Researcher: What surface of the target does this binder cover?

Modeller: It covers a patch of strands and loops, plus a short helical stretch, on a DUF2187 domain-containing protein from Lactobacillaceae. The patch mixes hydrophobic side chains with polar and charged ones. The structures and effects on binding discussed here are computed estimates, not measurements.

Researcher: The target sequence, possibly one domain of the protein, is: MKIANIKVGDKLQGHADEDMEHPFVGTVEKIYTNSVLIDITDYDQRDADNVTELNHKIVVAAKSLKKVAAK

The starting minibinder, 91 residues long, is: SEELRREVYGQLKVVLREMENNPPSSPGFARDLKLIESDVKELVRLMKKYEKVRGDADEVKEKFDEVVEKKDEESSERLIKLLKRLVKKVQ

Predicted starting complex, target first:
């Protein structure tokens, strides 16, 4: 996604292959020029230990973010 | 305590990824450093509470201050290298 389309409080899907094996969903806490700080809310249970170690916080590049699909 | 360890580890990862995703060549780098500074202050605060890395807190502050002053790849990489070492130490 483009940073201009992101605001604090948005719920977004992200990937961060260095820290998480699967896509996750979280809430935007801070916005930088090319990345955001995400508070992780939904994740694959195979990443549960990773989420615990990260204290539920992860920085994600804007290019690795997308809107949560509506269903 | 394990809670303090996780808080330090998580905050180390936050600052590390912020620095990696916002390199000196990026537009808005100087503006991003103001946002990152608050995360570095929180990191330093947590490190001072956690005995294993309490002695490293001043170095993190010093290396970040160098990035703010110089705004170059060399100072940024020095901070990134320090943060990676600390991630391993706390892991």

Are the binder mutations E7Q and D58E together bad news for binding?

Modeller: No, they are predicted to be very good news, and this becomes the working design. Binder position 7, in helix 1, only grazes target N55 before and after, while position 58, in helix 3, makes no lasting target contact. The pair removes a negative charge, but the contacts don't explain the gain, and neither mutation can take sole credit.

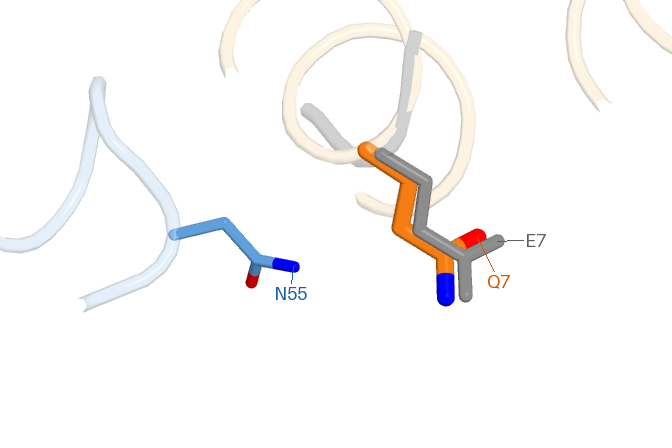
E7Q beside target N55, with the old side chain gray, the new one orange and the target blue. Dashes in these pictures mark polar contacts in a single prediction; the text follows the consensus of the predictions, so the two can differ.

Researcher: Is the D32Y design worse at binding than the working design?

Modeller: Yes, it is predicted to be far worse. Binder D32, in helix 2, rests against target Y32 and T33 and hydrogen-bonds to T33's side chain and backbone. With tyrosine, no reliable bound arrangement emerges. The bulky ring probably cannot reproduce those short-range bonds.

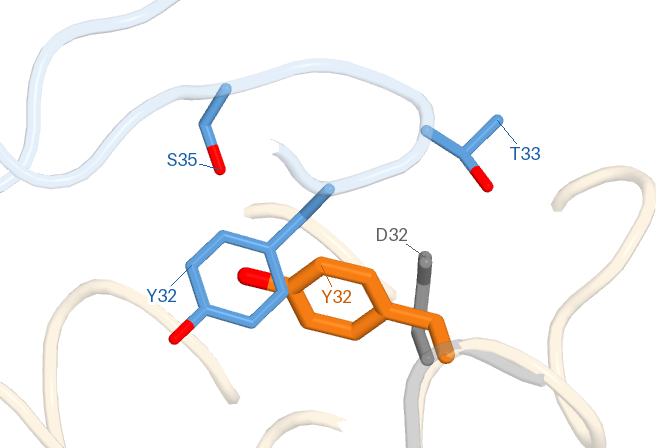
D32Y laid onto the earlier design's pose, with target Y32, T33 and S35.

Researcher: Does N21Y give the binder better affinity?

Modeller: Yes, much better predicted affinity, so it joins the working design. Binder N21, in helix 1, touches target S35 and makes a backbone hydrogen bond to N34. Tyrosine keeps both and extends across target V59, V60 and A61, while binder V14 also gains contact with V59. Covering this hydrophobic strand plausibly explains the gain.

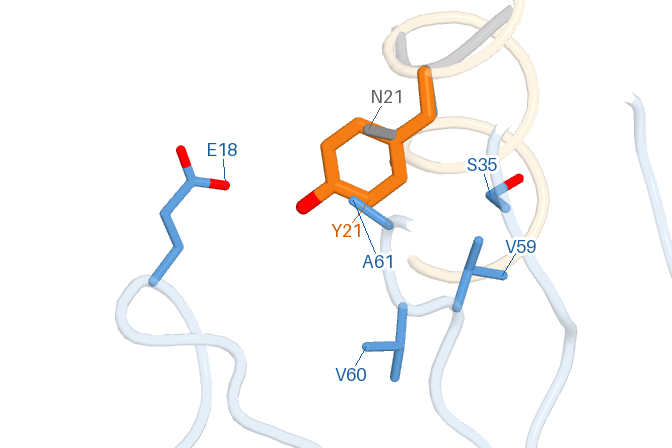
N21Y with target E18, S35, V59, V60 and A61.

Researcher: Is the design with G28H and D32H a stronger binder?

Modeller: No, it is modelled as far weaker. Binder H28, in a loop, settles against target T33, which glycine only brushed. However, H32 loses aspartate's hydrogen bonds and scarcely reaches target Y32 and T33. Binder E18 also loses target V59, and binder Y21 loses N34 and S35. Losing aspartate is a likely cause, though the two mutations' effects cannot be separated.

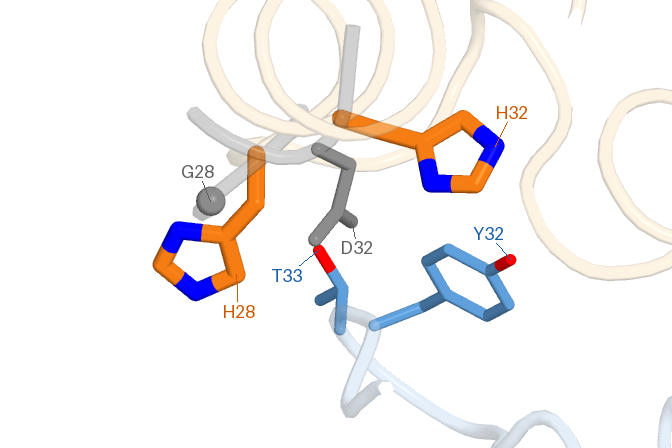
G28H and D32H with target Y32 and T33.

Researcher: Would you expect Y9D with D32E to help the binder engage?

Modeller: No, I would expect it to hinder engagement greatly, and the binder cannot be placed with confidence. Y9D replaces a helix 1 ring lying against target E53 with a potentially repelling charge. D32E keeps its charge but may be too long for the bonds to target T33. Either or both could be responsible.

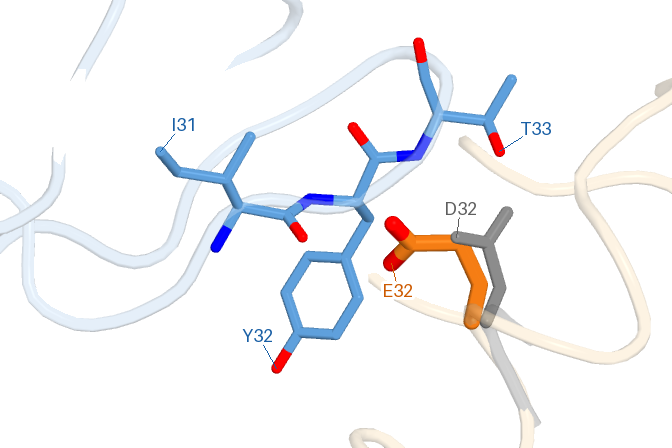
D32E laid onto the earlier design's pose, with target I31, Y32 and T33.

Researcher: Is E18R bad news for binding?

Modeller: Yes, very bad news in the prediction. Binder E18, in helix 1, hydrogen-bonds to target Y32 and lies against Y32 and V59. Arginine keeps only the packing against Y32. Binder R17 also loses its salt bridge to the target's E18, and binder Y21 and N22 lose hydrogen bonds to target N34, suggesting that the disturbance spreads.

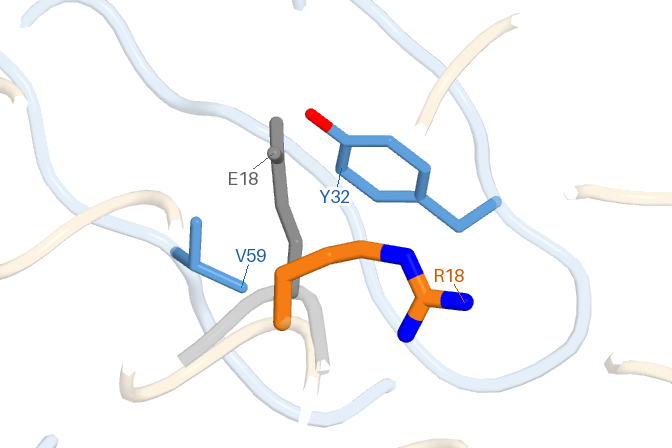
E18R with target Y32 and V59.

Researcher: Is the E3R design worse at binding?

Modeller: No, predicted binding is comparable, and the working design keeps E3. Neither side chain at this helix 1 position holds a target contact, which may be why reversing the charge matters little.

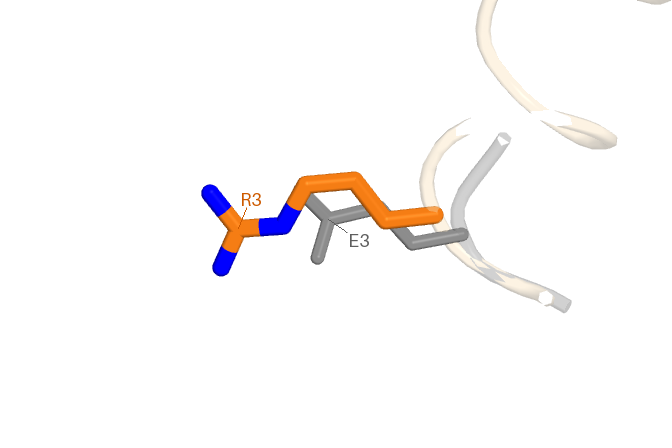
E3R, with no target residue close enough to draw.

Researcher: Does E2R improve affinity?

Modeller: No, computed affinity is poorer. Binder E2, in helix 1, sits near the like-charged target E53, so reversal looks attractive. Yet arginine finds no steady partner, and binder Y21 loses contact with target A61. The local contacts don't explain the decline.

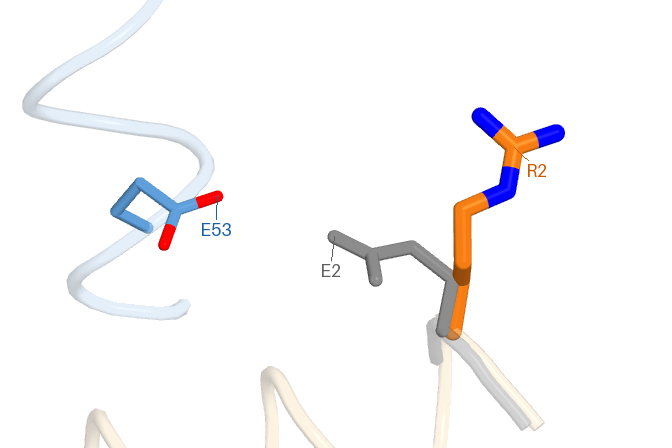
E2R with target E53.

Researcher: Is the P23A design a stronger binder?

Modeller: No, it is predicted to be much weaker. Binder P23, in a loop, skims target N34. Alanine loses that touch, and binder S26 loses its hydrogen bond to N34. Proline restricts the backbone, so it may hold the loop in shape for that bond.

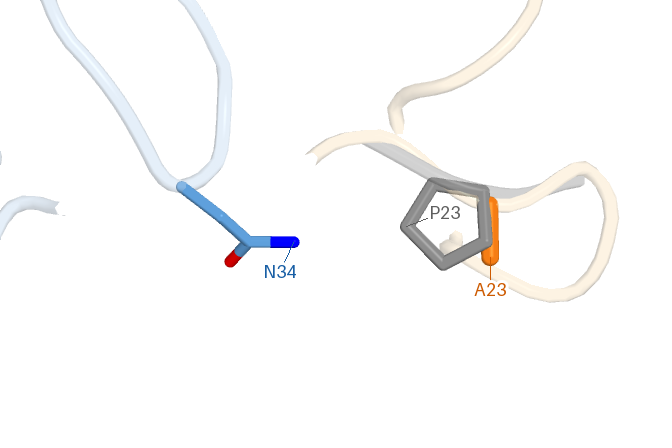
P23A with target N34.

Researcher: Would you expect E18M to help engagement?

Modeller: No, it is expected to hinder it severely. Methionine retains the packing against target Y32 and V59 but loses glutamate's hydrogen bond to Y32. Arginine loses that bond too, suggesting that packing alone is insufficient here.

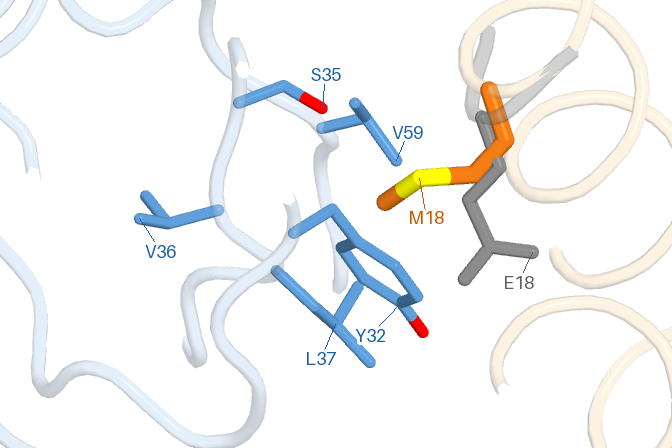
E18M with target Y32, S35, V36, L37 and V59.

Researcher: Is Y21S bad news for binding?

Modeller: Yes, predicted binding falls sharply. Serine keeps the backbone bond to target N34 and adds a hydrogen bond to S35, but gives up V59, V60 and A61. Binder V14 loses target V59 as well. The new bond apparently cannot replace the ring's coverage.

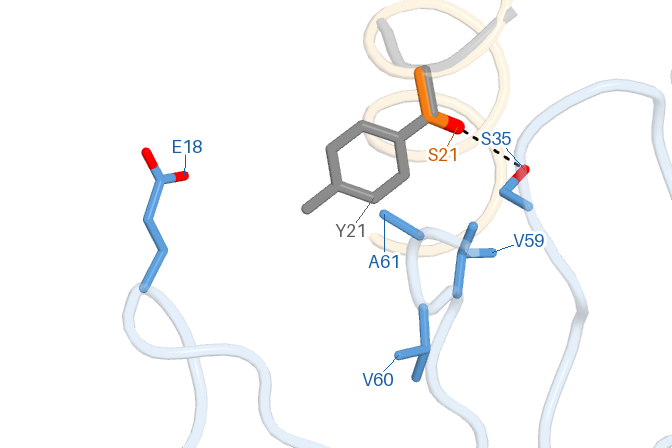
Y21S with target E18, S35, V59, V60 and A61.

Researcher: Is the V14I design worse at binding?

Modeller: No, it is predicted to be better and becomes the working design. Both side chains sit in helix 1 against target L37 and V59, and isoleucine's extra carbon may fill that hydrophobic space more snugly. Binder R6 also gains a backbone hydrogen bond to target N55.

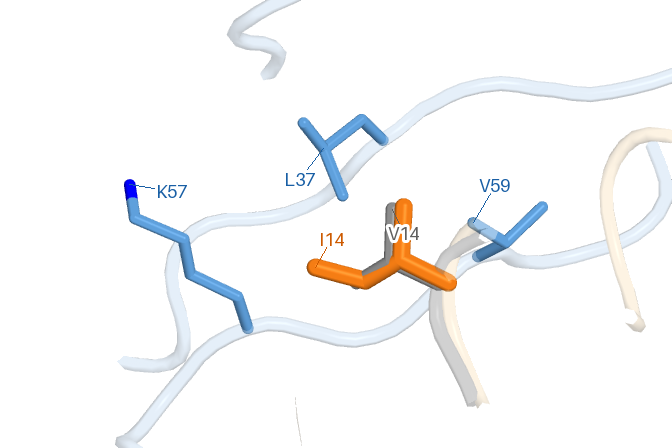
V14I with target L37, K57 and V59.

Researcher: Does Y21N give better affinity with I14 in place?

Modeller: No, modelled affinity is poorer. Asparagine retains the backbone bond to target N34 and touches S35 and A61, but loses V59 and V60. This again suggests that the ring's reach matters.

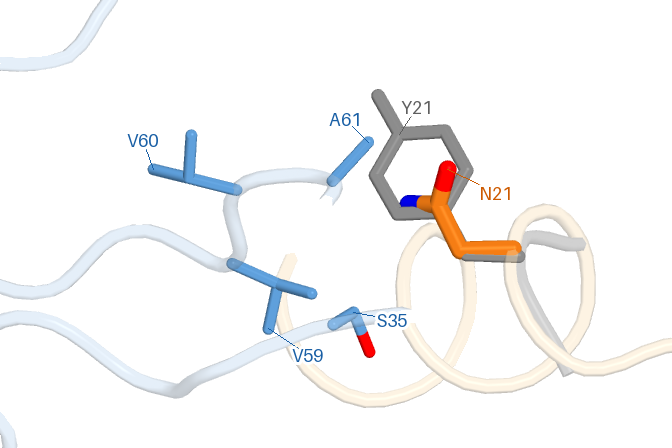
Y21N with target S35, V59, V60 and A61.

Researcher: Is the R31P design a stronger binder?

Modeller: No, it is computed to be far weaker. In the working design, binder R31 only brushes target I31, and proline makes no lasting contact. That small loss hardly explains the result. More likely, proline's rigid ring and missing amide hydrogen disturb helix 2 beside binder D32.

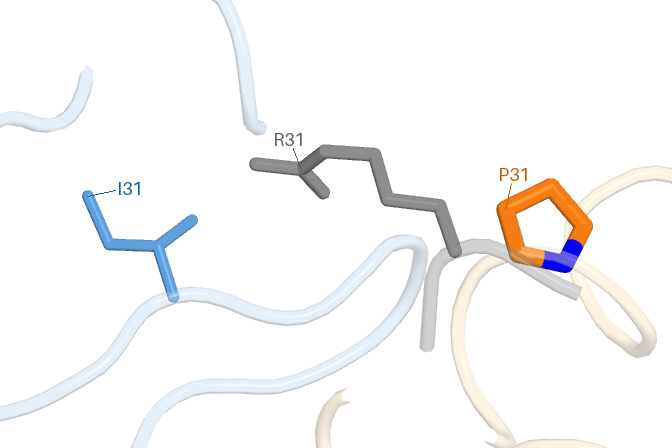
R31P with target I31.

Researcher: Would you expect S38V to help engagement?

Modeller: No, predicted engagement seems unaffected, so S38 stays. This helix 2 serine hydrogen-bonds to target K30, which valine only just reaches, while binder R6 gains contact with target E53. The bond may be dispensable, or its loss offset.

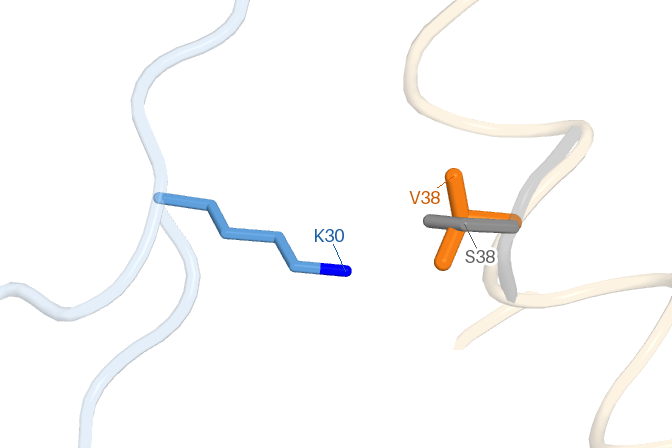
S38V with target K30.

Researcher: Is R45K bad news for binding?

Modeller: No, the prediction is neither good nor bad, and R45 stays. Both side chains are positive, and neither keeps contact with the target from this helix 2 position.

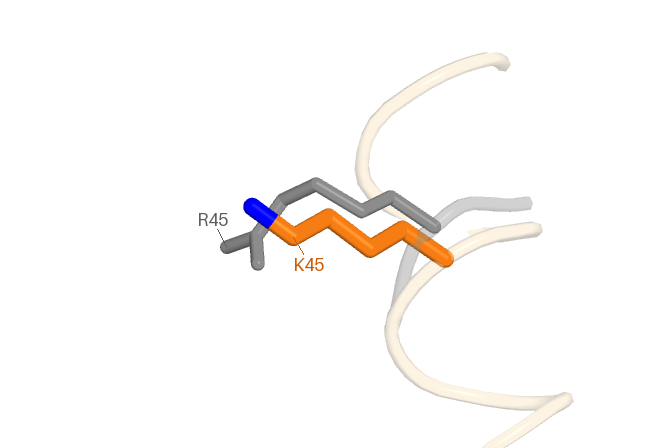
R45K, with no target residue close enough to draw.

Researcher: Which design is best overall?

Modeller: The one carrying E7Q, V14I, N21Y and D58E. It is predicted to bind far better than the start, with a confidently modelled interface. Its sequence is: SEELRRQVYGQLKIVLREMEYNPPSSPGFARDLKLIESDVKELVRLMKKYEKVRGDAEEVKEKFDEVVEKKDEESSERLIKLLKRLVKKVQ

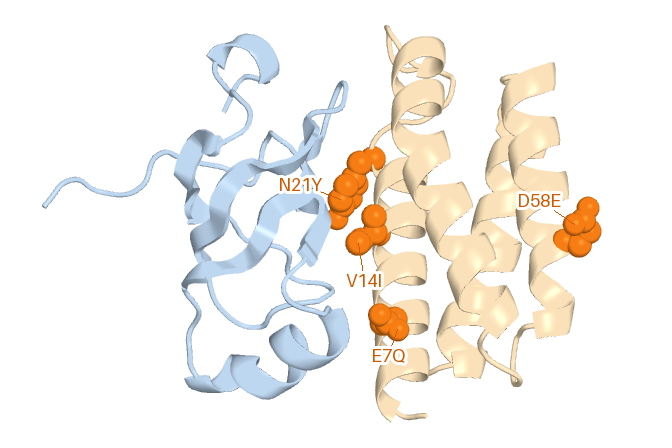
The whole final complex, with the target pale blue, the binder pale orange and side chains that differ from the start as orange spheres.

Researcher: What does this target want from a binder?

Modeller: The predictions favor covering its hydrophobic strands, with isoleucine at binder position 14 against target L37 and V59, and tyrosine at 21 across V59, V60 and A61. They also favor well-placed hydrogen-bond acceptors: glutamate at binder position 18 for target Y32, and the short aspartate at 32 for target T33.

Around these, modelled salt bridges join binder R5 to target E53, binder K13 and R17 to the target's acidic E18 and D19 loop, and binder D39 to target K30, though no mutation here tests those binder residues. E7Q and D58E are favored as a pair, for unclear reasons, while E3R, S38V and R45K make little difference.

The predictions argue against small side chains at binder position 21, rings at 32, losing the hydrogen bond at 18, swapping the loop's P23 for alanine, or putting proline at 31. They also disfavor E2R, a reminder that an opposite charge nearby does not guarantee a salt bridge.